An aspartate on a β-strand stood out in this binding site, a negative charge on a surface rich in phenylalanine, leucine and isoleucine. It belonged to the target, a bacterial SnoaL-like domain-containing protein.

Target sequence: MRPLIDRYIDAYNRIDVDAMLLTLHPAIVFENHAGGQRTLRTEGLLDFDRLARSTQPLFSARRQVITAYREQGDTAWAEIQFDGIFAIDLPNGIRAGQRIAMPGRSEYRVFDGLLVYIADHSA

The binder was a nanobody (VHH) with this starting sequence: QLQLVESGGGLVQAGGSMRLSCAASGSTFDILAGWHRQAPGKQRELVAAILFRYIQYDDSVKGRFTISRDNTKNTVYLQMNSLKVEDTAVYYCARSLLGEYTELYWGQGTQVTVSS

Predicted structure:
Amino acid sequence: MRPLIDRYIDAYNRIDVDAMLLTLHPAIVFENHAGGQRTLRTEGLLDFDRLARSTQPLFSARRQVITAYREQGDTAWAEIQFDGIFAIDLPNGIRAGQRIAMPGRSEYRVFDGLLVYIADHSA
Amino acid sequence: QLQLVESGGGLVQAGGSMRLSCAASGSTFDILAGWHRQAPGKQRELVAAILFRYIQYDDSVKGRFTISRDNTKNTVYLQMNSLKVEDTAVYYCARSLLGEYTELYWGQGTQVTVSS
């Protein structure tokens, strides 16, 4: 399952939504958790696609790097270093060109050779 | 037309807790959601925001307030603990729509009054 996750992350880092979608099962569930709380959930390819494309204009560059990895059965866990450069000014005070870096972790599940669950966690 | 409805405001004693809710009507996928407040005679200020992976808090509320969201209900929450008299303000929900990040949609505001 590591090669599948690597394809997803490579597509993510290239900001290539079409390539990300090719790694996903039609029943994909995506969750984002921050500060111990779920901040976002999508169900199915259409909602994932809409979310992924909405985030394209936020960053001029983004990068996830796996810093630790384990898998058991159909599930994998990765420690992630995230780095990003914002592409636009945002109403919360972020400026275009501003950098952000943070550690995180991700959980993945595979079904039928495709990612069926992704949960991203950050502080 | 996107409408935001805040609820949960009111009067509370200092040291108490209150939870604000912000429900969006219609279908929306917003990435930037937050709470701002405006005390009498002051400018509206950011209290807390969720931007995808990131949660921001104003320093004056860190450790006391928690922002969260439930996307299945299109609702954003602000849990306010250990309330102080200086937290008295009108609290506004603010959200940006998917793909329209430079624009904020505002709720009508809900009054929070903290008495000593």

Residues are numbered sequentially along each chain, without an antibody numbering scheme. All structures and effects on binding were computed predictions, and none was measured. Each step mutated the best design so far, called the reference.

## Step 1: Y101F

As for Y101F, the binder was predicted to bind about as well as before. In CDR3, Tyr101 had hydrogen-bonded to target Ser54 and rested against Leu58 and Leu90. Phenylalanine gave up the hydrogen bonding but kept both leucines and added target Pro57 and Ile88, perhaps an even trade. Tyrosine stayed.

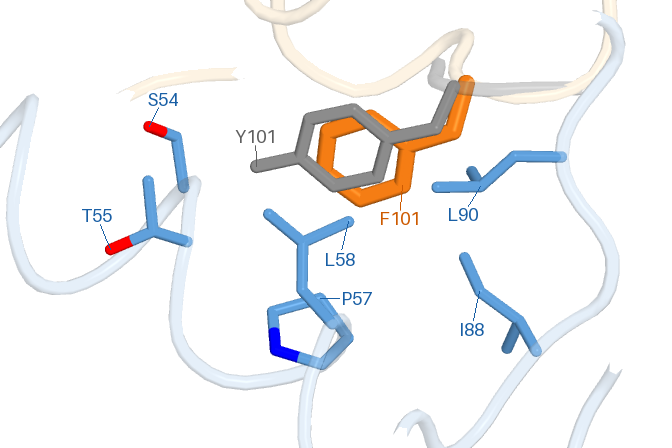
Y101F, with the old side chain in gray, the new in orange, and target residues including Ser54, Pro57, Leu58, Ile88 and Leu90 in blue. Here and below, any dashes link polar atoms that lie close in one sampled model; only those that persist from model to model count as bonds in the text.

## Step 2: F52Y

For the F52Y variant, predicted binding was essentially unchanged. This CDR2 ring stayed against target Leu40 but exchanged Phe30 and Leu51 for Thr55 and Phe59, and the backbone hydrogen bond to target Asn32 disappeared. The site seemed to accept more than one ring placement. The reference was retained.

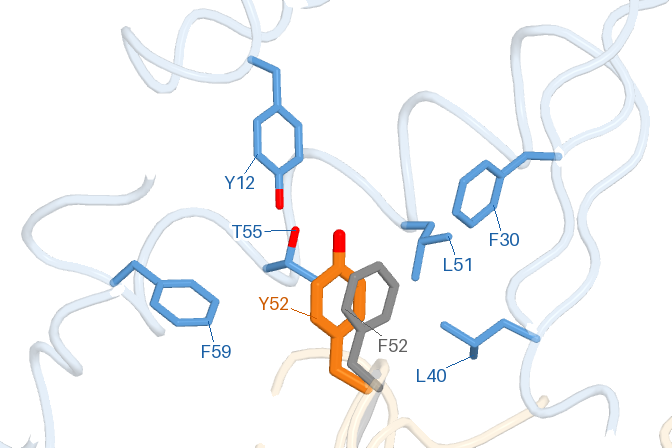
F52Y among target Phe30, Leu40, Leu51, Thr55 and Phe59.

## Step 3: F29Q

Versus the reference, F29Q was expected to bind about equally well. Phe29 in CDR1 had only grazed target Arg50, and glutamine found no lasting partner, so there was probably little to lose. The mutation was not kept.

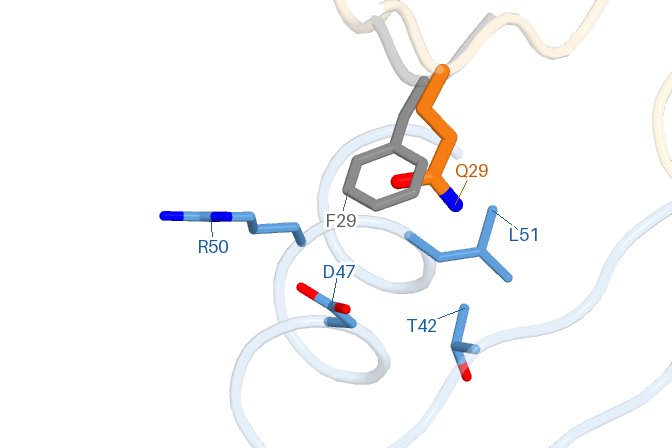
F29Q near target Thr42, Asp47, Arg50 and Leu51.

## Step 4: I50T/F52Y

With I50T/F52Y, the binder ended up with much the same computed affinity. The smaller, more polar Thr50 lost most of isoleucine's contact with target Thr39. Binder Tyr52 hydrogen-bonded to target Tyr12 and this time preserved the backbone bond to Asn32. Since F52Y alone had been neutral, I50T appeared tolerable too, but neither was carried forward.

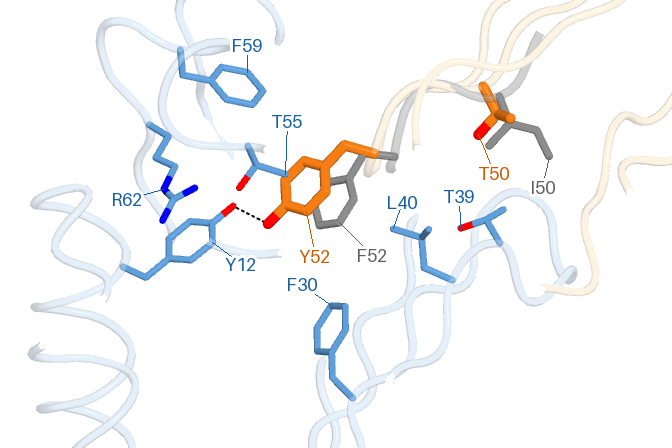
I50T/F52Y with target Tyr12, Thr39, Thr55 and Phe59.

## Step 5: Y54F

For the Y54F variant, the interface was predicted to bind better. Tyr54 in CDR2 had lain against target Ile100 and Met102. Phenylalanine kept both and also reached Phe59 and Phe82. Burying a hydroxyl without a hydrogen-bond partner is costly, so removing it plausibly let the ring settle among these hydrophobic residues. This variant became the reference.

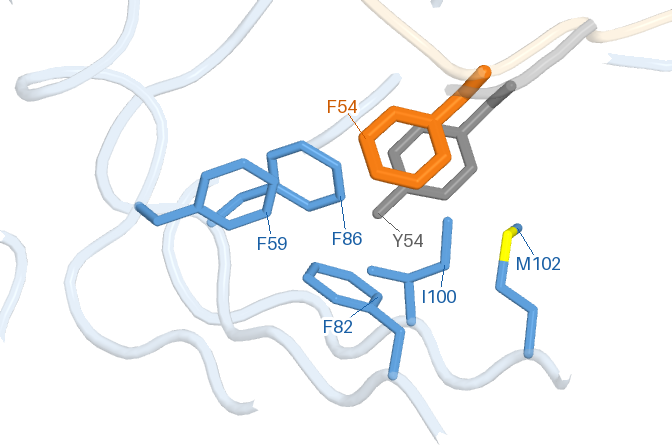
Y54F among target Phe59, Phe82, Phe86, Ile100 and Met102.

## Step 6: L32Y/A49Q

Versus the new reference, L32Y/A49Q was modelled as binding worse. Binder Leu32 had touched Pro91 and Asn92 in a target loop, whereas tyrosine touched only Asn92, as did the new Gln49. Binder Gln56 lost its hydrogen bond to that same asparagine, and binder Leu51 left target Phe86. Two larger side chains may have crowded the loop, though their effects could not be separated. Both were dropped.

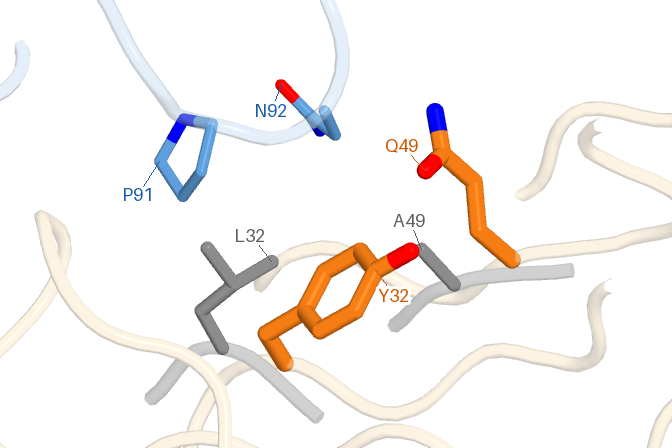
L32Y/A49Q beside target Pro91 and Asn92.

## Step 7: R53K

As for R53K, predicted binding stayed about level. Arg53 in CDR2 had formed a salt bridge with Asp120, the aspartate on the target's strand. Lysine kept the charge but lost the bridge, lying against target Asn32 and Phe82 instead. New backbone hydrogen bonds from framework Ile67 and Arg69 to target Gln37 may have helped compensate. Arginine remained.

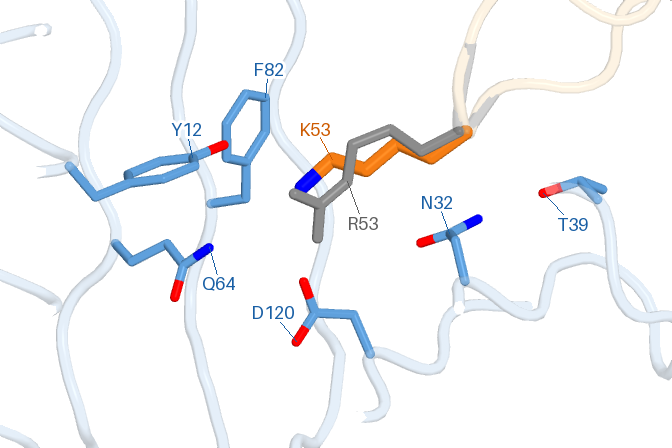
R53K with target Asn32, Phe82 and Asp120.

## Step 8: F29K

For the F29K variant, the computed interface bound no differently. In this reference, binder Phe29 leaned on target Leu40 and Leu51, and lysine replaced those contacts with a salt bridge to target Asp47. Ion pairs must compete with water and often bring little net gain, which could explain the tie. The mutation was set aside.

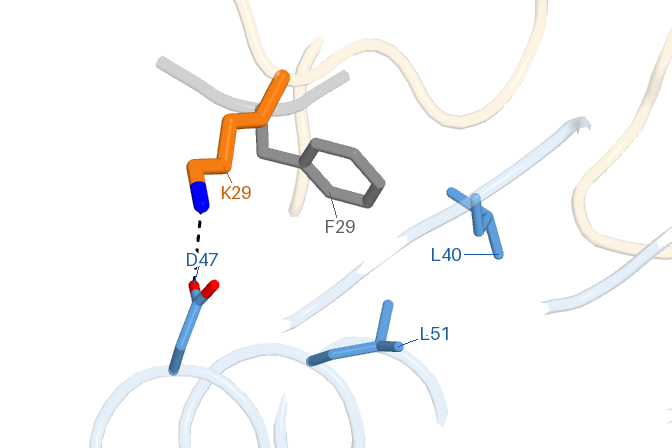
F29K near target Leu40, Asp47 and Leu51.

## Step 9: R53G/I55T

Against the reference, R53G/I55T was predicted to bind worse. Glycine erased the salt bridge to target Asp120 and merely brushed its surroundings, while Thr55 lost isoleucine's contact with target Ala34. Neighbouring binder residues also shed contacts, including that of Phe54 with target Phe59. CDR2 seemed to loosen as a whole, but either mutation could have been responsible, and neither was kept.

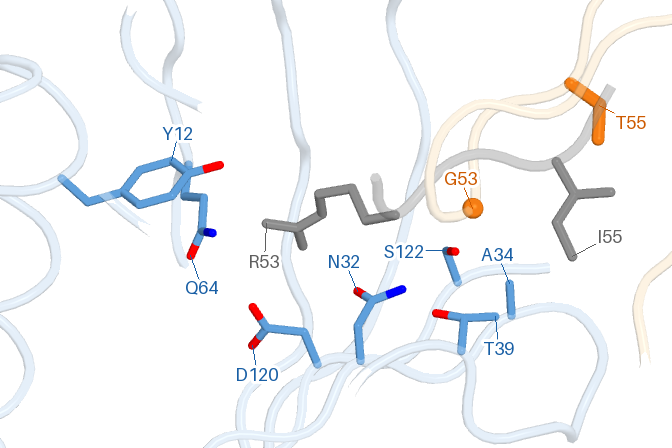
R53G/I55T with target Asn32, Ala34, Asp120 and Ser122.

## Step 10: F52V/G99D

With F52V/G99D, the binder ended up with better predicted binding. Valine kept the former ring's contact with target Thr55 but lost Leu40 and Leu51, and Asp99 in CDR3, like the glycine before it, had no consistent partner. Elsewhere, binder Phe29 gained target Thr42 and binder Arg53 gained target Phe82. These contacts did not clearly explain the improvement, and neither mutation was tested alone. Both entered the reference.

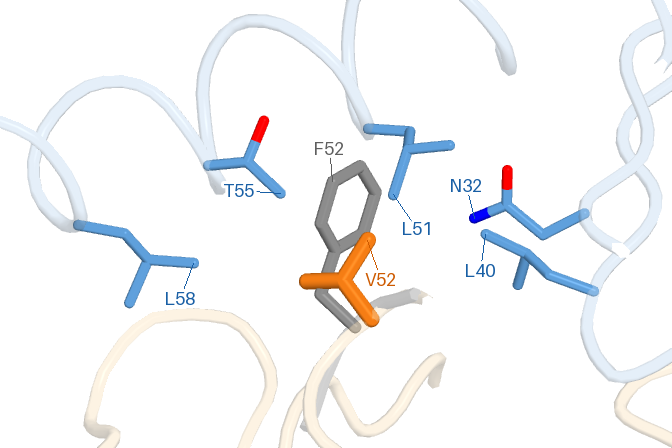
F52V among target Asn32, Leu40, Leu51, Thr55 and Leu58.

## Step 11: R53K/Y101L

For the R53K/Y101L variant, modelled binding was weaker. Lys53 kept a backbone hydrogen bond to target Ser122 but lost the Asp120 bridge and the contacts with Asn32 and Phe82. Binder Leu101 held only target Leu58, giving up Ile88, Leu90 and the hydrogen bond to the Ser54 backbone. Because R53K had been neutral earlier, losing the ring was the likelier cause, although the reference had since changed. The pair was discarded.

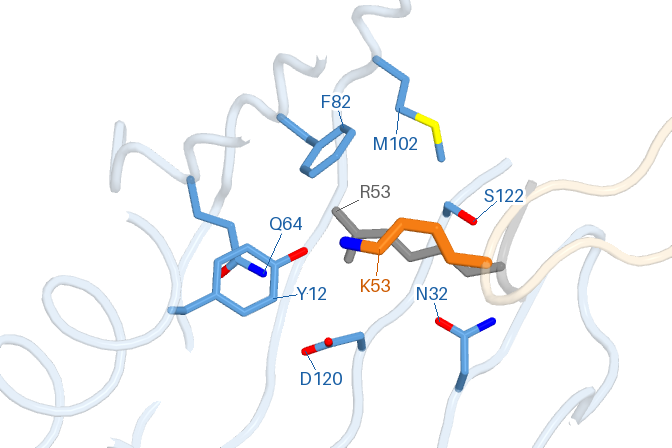
R53K with target Asn32, Phe82, Asp120 and Ser122.

## Step 12: L104A

Versus the reference, L104A was computed to bind better. Alanine at this CDR3 position still touched target Pro91, as leucine had. Farther away, binder Val52 gained a backbone hydrogen bond to target Thr39 and contact with Leu40, and binder Arg53 settled against target Asp120, while some other contacts lapsed. The shorter side chain may have allowed the nanobody to seat itself differently. This variant became the reference.

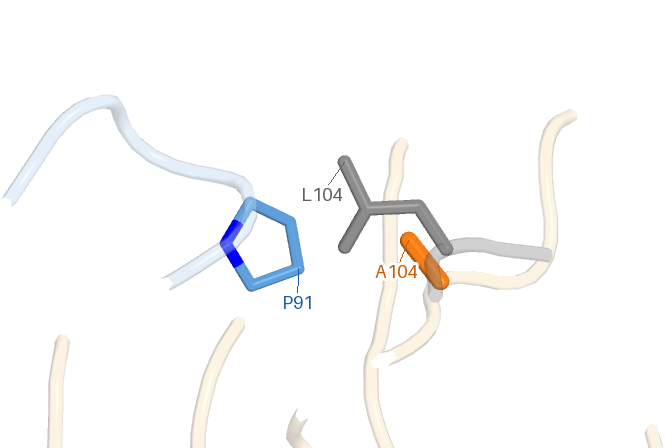
L104A beside target Pro91.

## Step 13: F54V

As for F54V, the binder was predicted to bind far worse. Phe54 had spanned target Phe59, Phe82, Ile100 and Met102, but valine reached only Ile100. Binder Leu51 also parted from target Leu90. Hydrophobic character alone was apparently insufficient, since a short, branched side chain could not fill the space of a ring. Phenylalanine stayed.

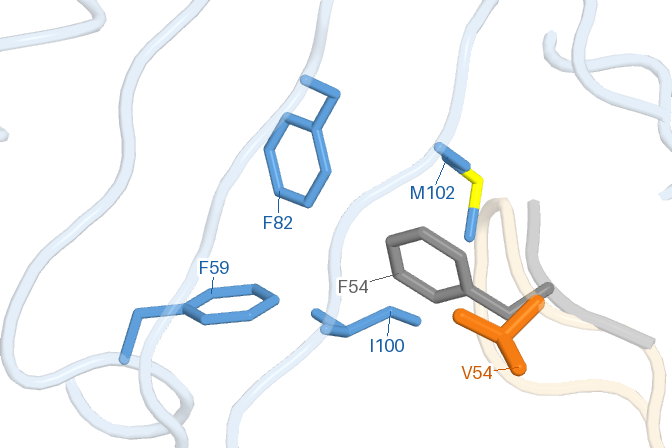
F54V among target Phe59, Phe82, Ile100 and Met102.

## Step 14: Q56N

For the Q56N variant, the interface was expected to bind worse. Binder Gln56 had hydrogen-bonded to target Asn92, which asparagine scarcely reached. Both side chains end in an amide, so the likely difference was length, with asparagine one methylene too short. Glutamine was retained.

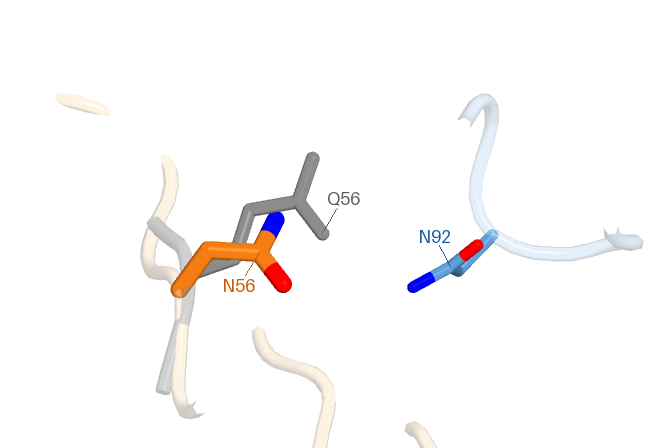
Q56N beside target Asn92.

## Step 15: R53N/A104M

Compared with the reference, R53N/A104M had far weaker predicted binding. Asn53 made a backbone hydrogen bond to target Ser122 but no salt bridge to Asp120, and the adjacent binder Phe54 lost target Phe59 and Phe82. Binder Met104 still met target Pro91 while restoring bulk where trimming had helped. Either mutation might have unseated the Phe54 ring, and both were rejected.

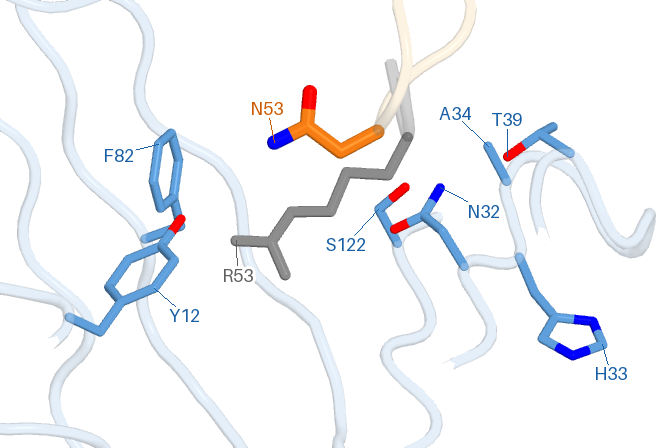
R53N with target Asn32, Ala34, Phe82 and Ser122.

## Step 16: R53Y/T102F

With R53Y/T102F, the binder ended up with far worse computed binding. Tyr53 left target Asp120 for Phe30, Asn32 and Leu40, and hydrogen-bonded to Thr55. Binder Thr102 had only skimmed the target, whereas Phe102 pressed on target Leu58, Ile88 and Leu90, possibly competing with binder Tyr101, which lost Leu58. Binder Asp99 also lost a hydrogen bond it had by then formed with target Ser54. The new contacts apparently did not repay those displaced, though neither mutation could be singled out. The reference stood.

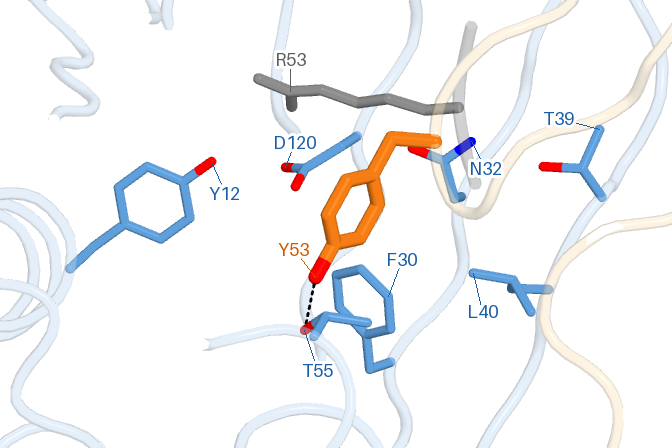
R53Y with target Phe30, Asn32, Leu40, Thr55 and Asp120.

## The final design and what the predictions favored

The best design came from step 12 and carried F52V/Y54F/G99D/L104A. It was predicted to bind far better than the start, with moderate confidence in the modelled interface.

Final sequence: QLQLVESGGGLVQAGGSMRLSCAASGSTFDILAGWHRQAPGKQRELVAAILVRFIQYDDSVKGRFTISRDNTKNTVYLQMNSLKVEDTAVYYCARSLLDEYTEAYWGQGTQVTVSS

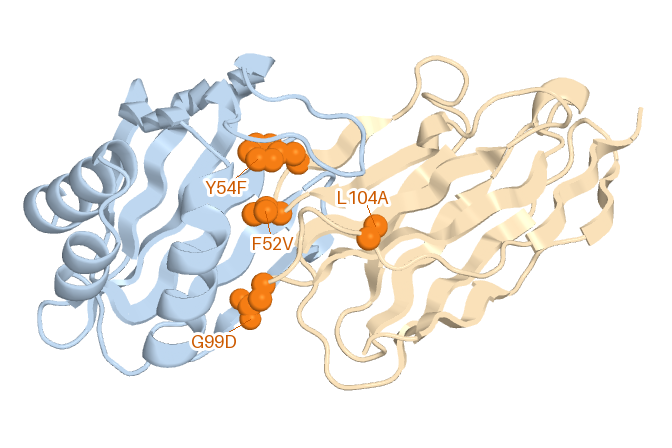
The whole final complex, with the target in pale blue, the binder in pale orange and the side chains that differ from the start as orange spheres.

The predictions favored an interface built around CDR2. The clearest preference was for phenylalanine at binder position 54, facing target Phe59, Phe82, Ile100 and Met102, where tyrosine did less well and valine far less. Position 56 favored glutamine, long enough to reach target Asn92. Position 53 appeared to suit a long, positive side chain: arginine paired with target Asp120, though lysine was tolerated as a single mutation without that bridge. Every uncharged replacement there fared worse, but always alongside a second mutation.

In CDR3, the predictions favored a small residue at 104 against target Pro91, and probably an aromatic ring at 101 over target Leu58, Ile88 and Leu90. Binder Val52 and Asp99 helped as a pair, and in the final model Asp99 formed a salt bridge with target Arg50. Binder position 29 accepted varied chemistry. The changes to avoid were shortening binder residue 54 or 56 and, less certainly, removing the charge at 53 or adding bulk at 32, 49 or 102 beside the target loop from Ile88 to Asn92.